The target was the enamine deaminase RidA.

Target sequence: MLKLHVLDQLYRHSSNVAHGVEVPAGARLLFTNGQVGTRPDGVTPGTTAEQTEVAFERLRAVLRAAGMGFADVVRFDVYFTDRADVPTFVAIRDRVMGGHKPGATLIVVQGLARPELKIEIEAVAAKVD

Starting minibinder: GNYRLIDYSVSEDGDEVRVVAVLMDEDQEDDWFAGKAVEFRLLDDGFEFLYSSVDEDDVSDVIQRLVRRVRRELRAR

Structure prediction before any mutation:
């Protein structure tokens, strides 16, 4: 079981993510590829909200293939092409993750691999069977 | 509080239409991490909340306006 460290002496912004996440001995590790908002039919929707939903569904599928779920996520690394889209990601992440609030790094970049991409999410997950 | 719609996502599965709305509290516009989500399903007449990270009474008017917008967009397809 993951141990989430939230330290009262450290600054916390409203996202309420953990300051650190400790993985127990013997856990299996999963490192996902970056997931973008492209649907199985190859179409990338035009809004960040739609792309974020697709990226999380892709993450869910990868986690499921490893016998894991969102509760097993240790951290996300998230890349945006527009700072204004951060609230959209946060809102959708909180809905998808329920009460689990692992670590995260959110970075605004000049661009992603294709020009229509607005967000890319990669994750590390861990589970003791 | 007063909530502003900043983004939304529409998904269709057969006859079912679901919408995820992303809202910001107008009193917290400077907090990039304060985005809130509401999910609802369109009904024949109205809508049904599926998830809300805020009090449903506080966002009912914003969501009703979004329902009308989404219905217009679906008809225009």
């Amino acid at each position: 079981m993951l141990k989430l460290h939230v330290l009262d002496q450290l600054y916390r912004h409203s996202s309420n993510v953990a300051h650190g996440v400790e993985v127990p001995a013997g856990a299996r590790l999963l490192f996902t590829n970056g997931q973008v908002g492209t649907r199985p039919d190859g179409v990338t929707p035009g809004t960040t909200a739609e792309q974020t939903e697709v990226a999380f569904e892709r993450l869910r599928a990868v986690l499921r293939a490893a016998g894991m779920g969102f509760a097993d996520v240790v951290r996300f690394d998230v890349y945006f092409t527009d700072r204004a889209d951060v609230p959209t990601f946060v809102a959708i992440r909180d809905r998808v993750m329920g009460g689990h609030k692992p670590g995260a790094t959110l970075i605004v970049v000049q661009g992603l691999a294709r020009p229509e991409l607005k967000i890319e999410i990669e994750a590390v997950a861990a589970k003791v069977d | 509080g007063n909530y502003r719609l900043i983004d939304y996502s529409v998904s269709e599965d057969g006859d079912e239409v679901r919408v995820v709305a992303v809202l910001m509290d107008e009193d917290q516009e400077d907090d990039w991490f304060a985005g809130k989500a509401v999910e609802f399903r369109l009904l024949d007449d109205g809508f049904e909340f599926l998830y809300s990270s805020v009090d449903e009474d506080d966002v009912s008017d914003v969501i009703q306006r979004l329902v009308r917008r989404v219905r217009r967009e679906l008809r225009a397809r």

All structures and binding outcomes described here were predicted, not measured.

The first mutant carried W32L, at a binder loop tryptophan that lay against target R83, V86 and P87. Relative to the starting design, it was predicted to be improved in binding. Leucine kept the same partners, suggesting that a smaller hydrophobic side chain fitted this patch more comfortably. The mutant became the reference, the best design so far and the basis for further changes.

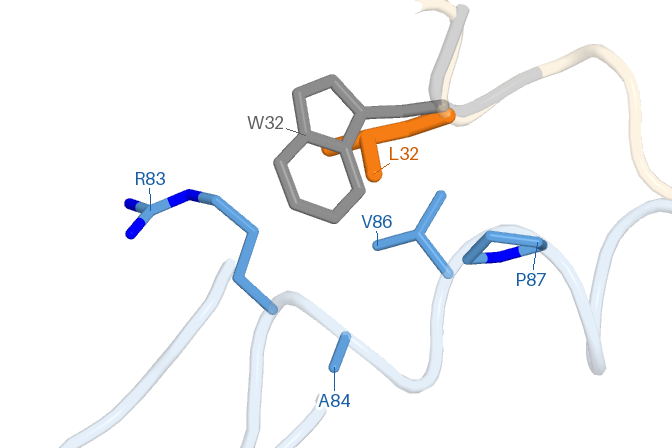
W32L beside target R83, V86 and P87, with the old side chain gray, the new one orange and target residues blue. The close-ups each come from a single predicted structure, whose polar contacts are dashed; the description keeps to bonds found in a majority of the models.

The next mutant combined D7N, Y8F, L32R and Y51S. Binder D7 had hydrogen-bonded to the backbone of target A49, Y8 had grazed that area, L32 had covered the target's P87 patch, and Y51 had rested on target R95. With these changes, the modelled complex was far weaker. No reliable pose emerged, and no single change could be blamed.

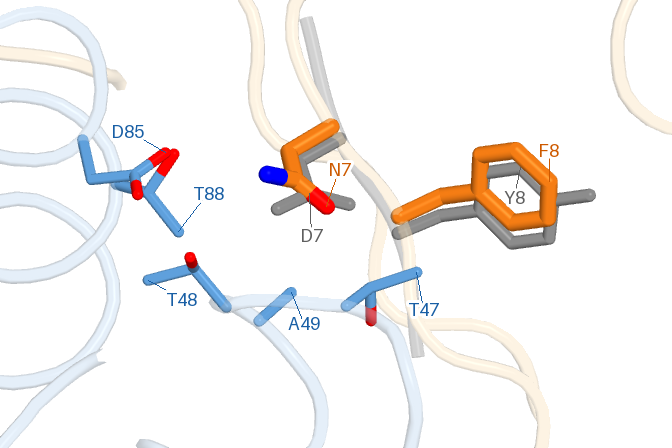
D7N and Y8F near target T47, A49 and T88.

D7R and F33Y altered the aspartate bonded to target A49 and a loop phenylalanine touching target H13 and V86. The pair was predicted to destabilize the complex severely. The binder could not be placed with confidence, possibly because arginine was too long for the aspartate's site.

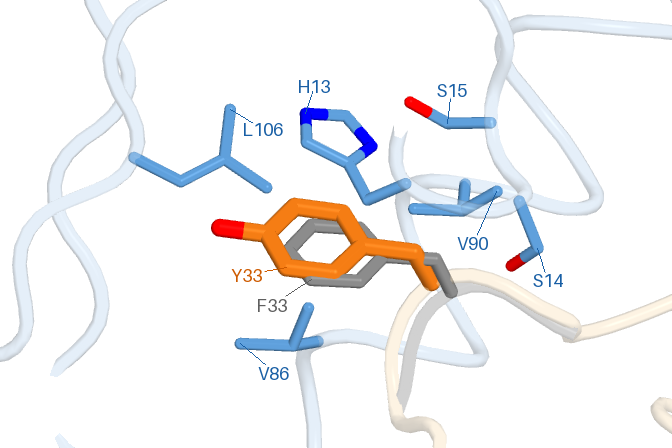
F33Y near target H13, S14 and V86.

F33Y was then made alone, at the ring contacting target H13 and V86. The prediction was a probable wash. Tyrosine kept target H13 and exchanged V86 for L106, apparently an even trade, which implicated D7R in the preceding loss.

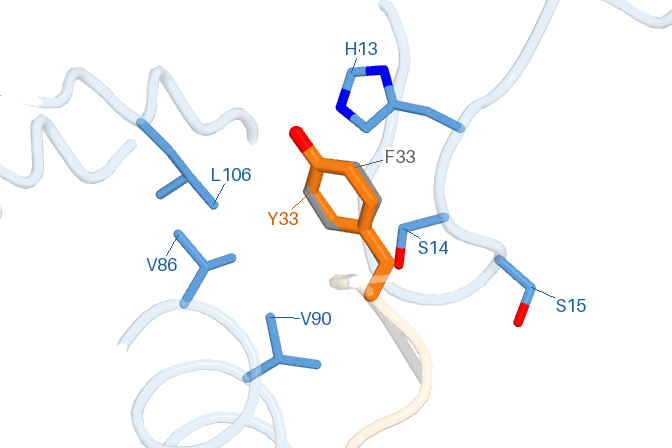
F33Y among target H13, V86 and L106.

D7L, S9A, K36A and E39F came together. Binder D7 and S9 had met target A49, S9 also E50, K36 had brushed target A91, and E39 had formed a salt bridge with target R95. Predicted binding was much lower, with no dependable pose. Removing both a hydrogen bond and a charge pair may have contributed.

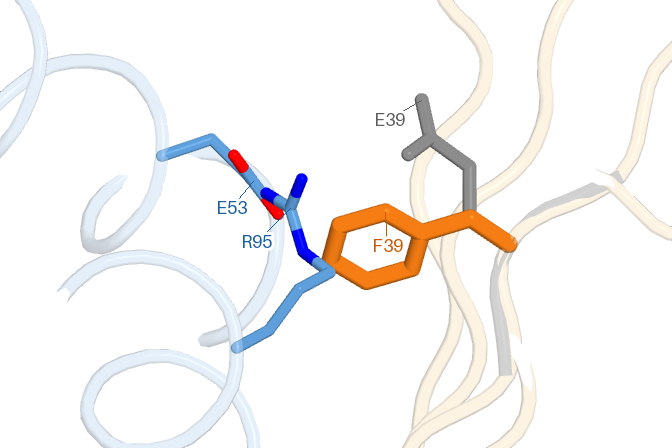
E39F laid onto the earlier design's pose, beside target E53 and R95.

L5N changed a first-strand residue with no lasting target contact. Carrying it, the binder was expected to bind about as well as the reference. Asparagine also stayed out of the interface, and new contacts from binder V20 to target R95 and from the F33 backbone to target S14 brought no evident benefit.

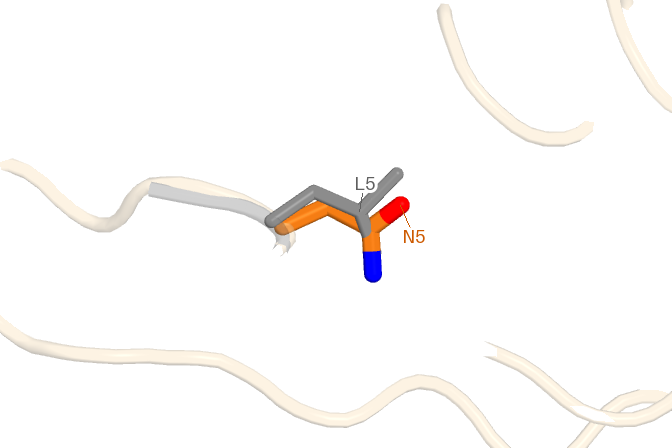
L5N, with no target residue near enough to draw.

G35V added a side chain to a loop glycine that skimmed target P87, V90 and A91. When it was introduced, the computed complex was much weaker and its arrangement uncertain. The loop probably passed too close to this target helix to admit a branched side chain, or needed glycine's backbone flexibility.

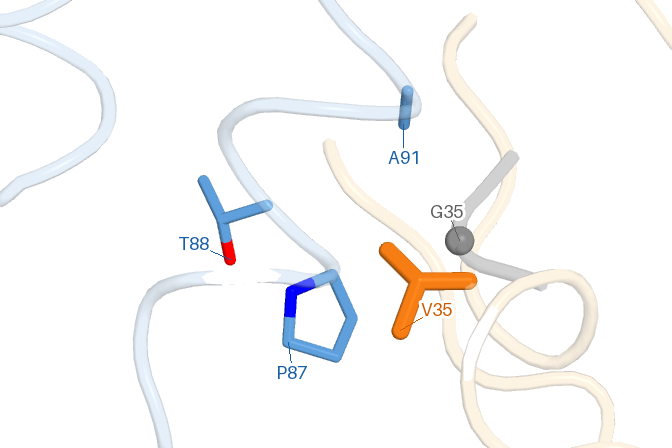
G35V facing target P87, T88 and A91.

D7G and K36R replaced the aspartate bonded to target A49 and a lysine lightly touching target A91. They left the modelled complex essentially unchanged. Both new residues made only glancing contact; binder S9 lost target A49, while V20 gained target E53. The aspartate's hydrogen bond therefore seemed dispensable, at least in this combination.

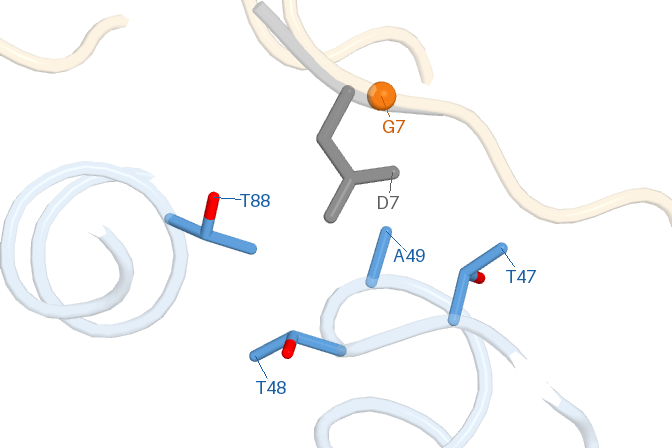
D7G near target T48, A49 and T88.

Another mutant combined S9A, E26V, F33Y and V38A. Binder S9 had lain against target A49 and E50, and F33 against target H13 and V86; E26 and V38 had no persistent partners. The prediction was a probable improvement, and all four changes entered the reference. A9 kept serine's contacts and Y33 met target H13, S14 and L106, although V22 lost target A91 and A37 lost target R95. Alanine may have suited the close packing against the helix, but its contribution was not isolated.

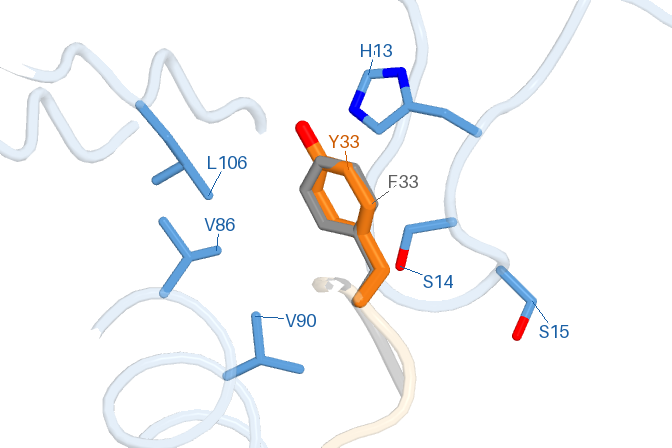
F33Y beside target H13, S14 and L106.

D7H put a ring in place of the aspartate bonded to the target's A49 backbone. Computed binding was far lower. Histidine still touched A49 but made no hydrogen bond; binder Y33 lost target L106, and V22 regained target A91. Since glycine had been tolerated, bulk was a likelier cause than the missing bond.

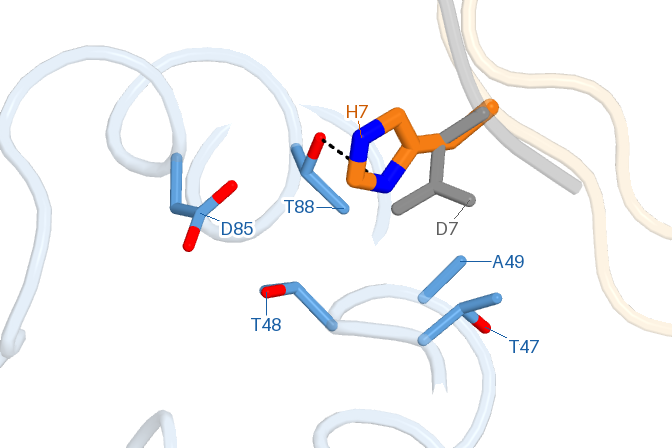
D7H near target A49, D85 and T88.

S60E changed a serine in the binder's helix that had no regular target partner. The mutant was predicted to be about unchanged in binding. Glutamate found no partner either, presumably leaving the added charge with little influence.

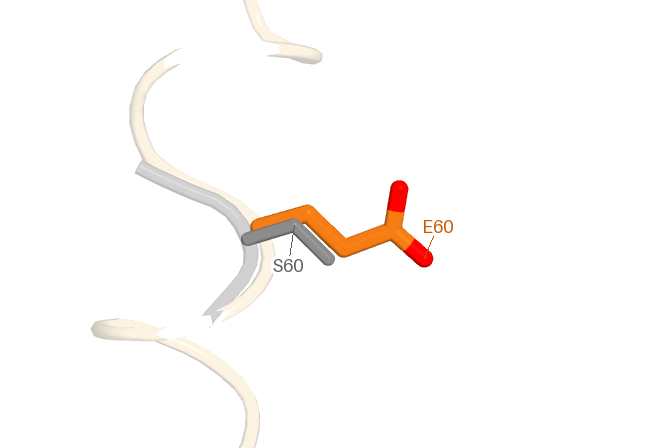
S60E, with no target residue within drawing range.

D7L, A9S, M24I and A37V spanned three binder strands, where D7 had met target A49, A9 target A49 and E50, M24 target P87, and A37 target A91. With these changes, the predicted complex was far weaker and lacked a trustworthy pose. Leucine may have crowded position 7, though the other changes could also have mattered.

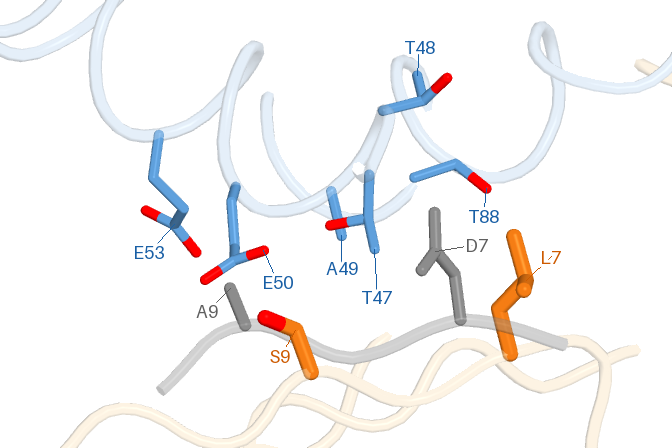
D7L and A9S near target A49, E50 and T88.

D7R, Y8F, L32E and Y33F changed two strand residues beside target A49, the leucine on target R83, V86 and P87, and the tyrosine on target H13, S14 and L106. Together they greatly destabilized the modelled complex. R7 traded target A49 for T88 and a salt bridge with D85, E32 lost target R83, and the binder loop gained hydrogen bonds to target S14. The new polar contacts apparently could not offset bulk at position 7 or charge on a largely nonpolar patch.

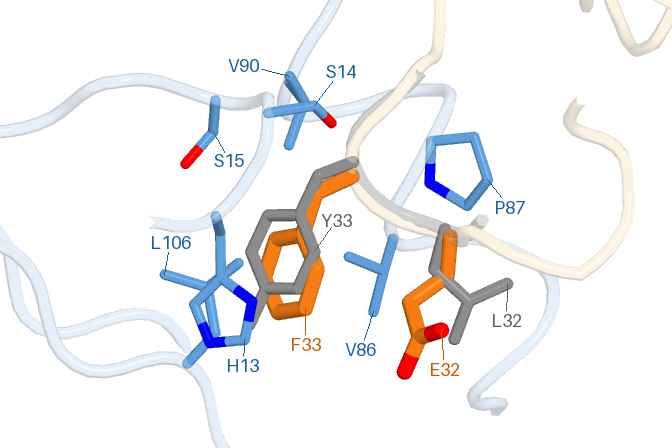
Y33F and L32E near target H13, S14, V86 and P87.

M24E and L32Y replaced two binder residues resting on target P87, the leucine also touching target R83 and V86. The prediction was a probable impairment. Tyrosine kept leucine's partners, but glutamate scarcely reached P87. Binder D7 also came near the like-charged target D85, while D31 gained a hydrogen bond to target S14. Lost hydrophobic cover on the proline was a plausible cause, though not tested alone.

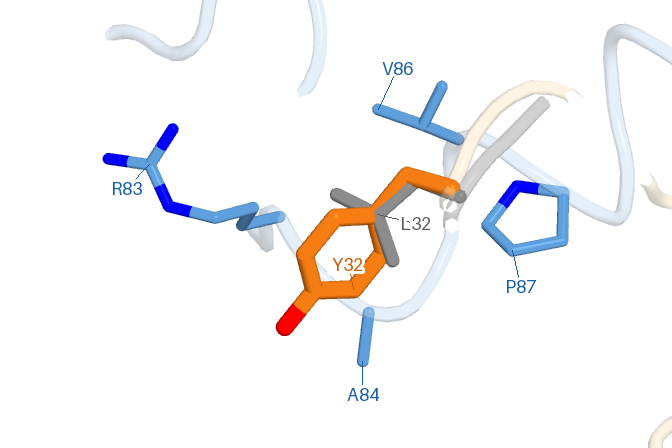
L32Y beside target R83, V86 and P87.

S11L and F49Y altered residues in the first and fourth strands, neither in steady contact with the target. Predicted binding was higher, and both changes joined the reference. L11 lay against target E53, and the binder's V10 backbone hydrogen-bonded to target E50, while Y49 remained uninvolved. Leucine probably extended the interface along this helix, outweighing Y33's loss of target L106 and the approach of binder R18 to the similarly positive target R95.

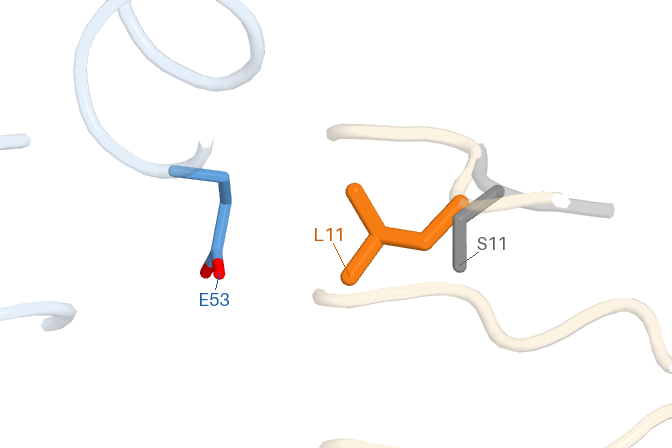
S11L beside target E53.

A9N replaced the alanine seated against target A49 and E50. Carrying it, the binder was predicted to be strongly impaired relative to the reference. Asparagine touched only E50, and binder V10 lost its backbone hydrogen bond, suggesting that the larger polar group disturbed the strand's close fit against the helix.

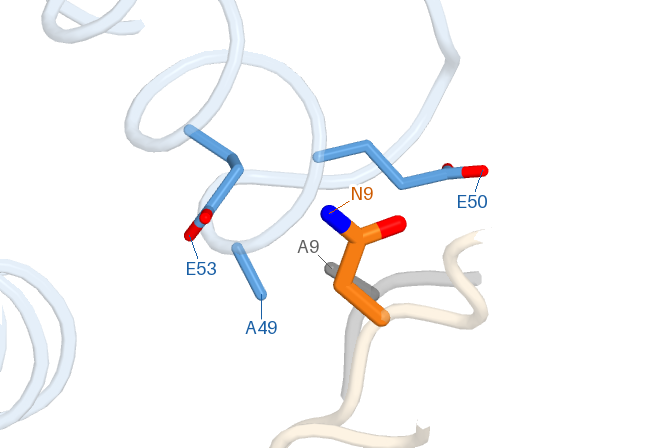
A9N near target A49, E50 and E53.

G35E changed the glycine lying just at the surface of target P87, V90 and A91. When it was introduced, the computed complex was much weaker. Glutamate pressed against those residues and other contacts formed, including a hydrogen bond from binder D7 to target T88, but I6 lost target P87 and L32 lost target R83. As with valine, a side chain here seemed to disturb the binder's seating.

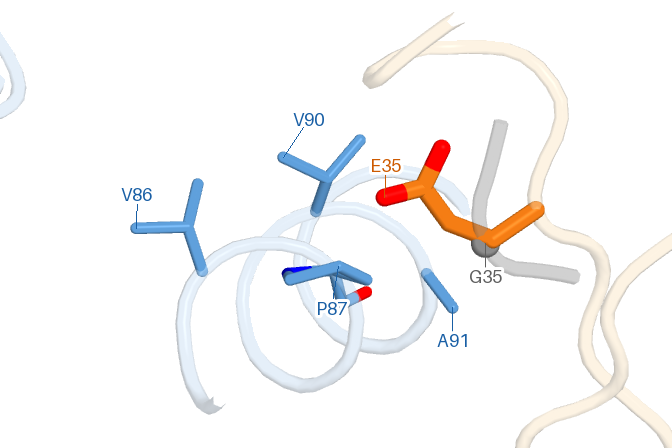
G35E facing target P87, V90 and A91.

A9Y and Y33D replaced the alanine on target A49 and E50 and the tyrosine on target H13. They were predicted to destabilize the complex. Y9 additionally reached target I92 and hydrogen-bonded to E53, and D33 hydrogen-bonded to target S14 and S15. However, binder I6 lost target P87, and D7 lost its bond to target A49 and its contact with T88. The large ring may have gained its contacts by displacing the first strand.

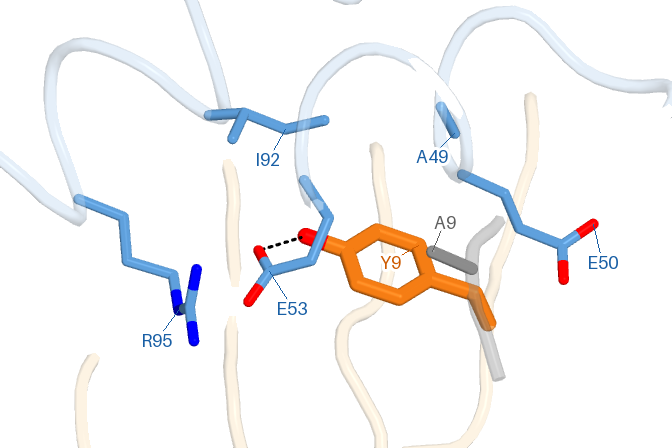
A9Y among target A49, E50, E53 and I92.

A9K placed lysine at the same alanine, next to target A49 and E50. Expected binding was far lower, and no convincing pose was found. Although target E50 and E53 offered opposite charges, the site probably could not accommodate a long, charged side chain.

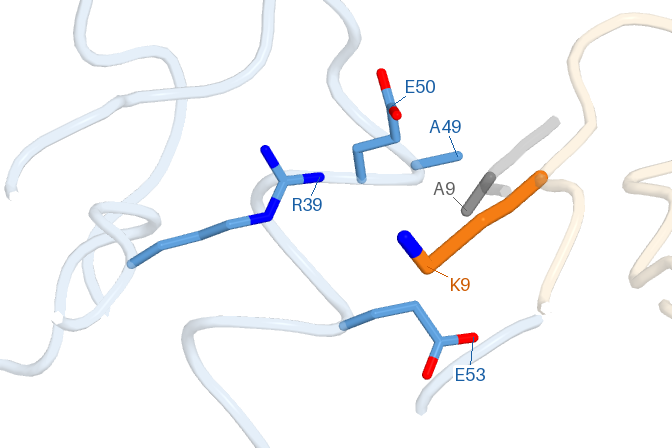
A9K near target A49, E50 and E53.

The best design overall carried S9A, S11L, E26V, W32L, F33Y, V38A and F49Y. It was predicted to bind far better than the starting design, with a confidently modelled interface.

Final sequence: GNYRLIDYAVLEDGDEVRVVAVLMDVDQEDDLYAGKAAEFRLLDDGFEYLYSSVDEDDVSDVIQRLVRRVRRELRAR

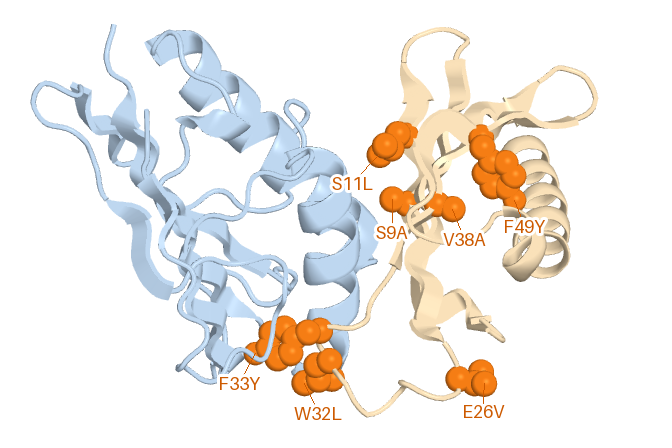
The final complex, with the target pale blue, the binder pale orange and side chains that differ from the start as orange spheres.

The predictions favored a binder sheet lying close against two target helices. Along target A49, E50 and E53, they favored aspartate at binder position 7, where glycine was also tolerated, a small residue such as alanine at 9, a backbone hydrogen bond from V10, and leucine at 11. Along the other helix, nonpolar side chains carried the interface: binder I6, M24 and L32 around target P87, V22 on target T88 and I92, and A37 on target A91. Leucine was preferred to tryptophan at 32, the only gain traced to a single change. Target R95 was met by binder V20, Y51 and a salt bridge from E39, and target H13 by either phenylalanine or tyrosine at binder position 33.

The predictions disfavored larger residues at binder positions 7 and 9, replacement of G35, and combinations that put charge at 24 or 32. Extra hydrogen bonds or salt bridges did not rescue predicted binding when the existing close fit was disturbed.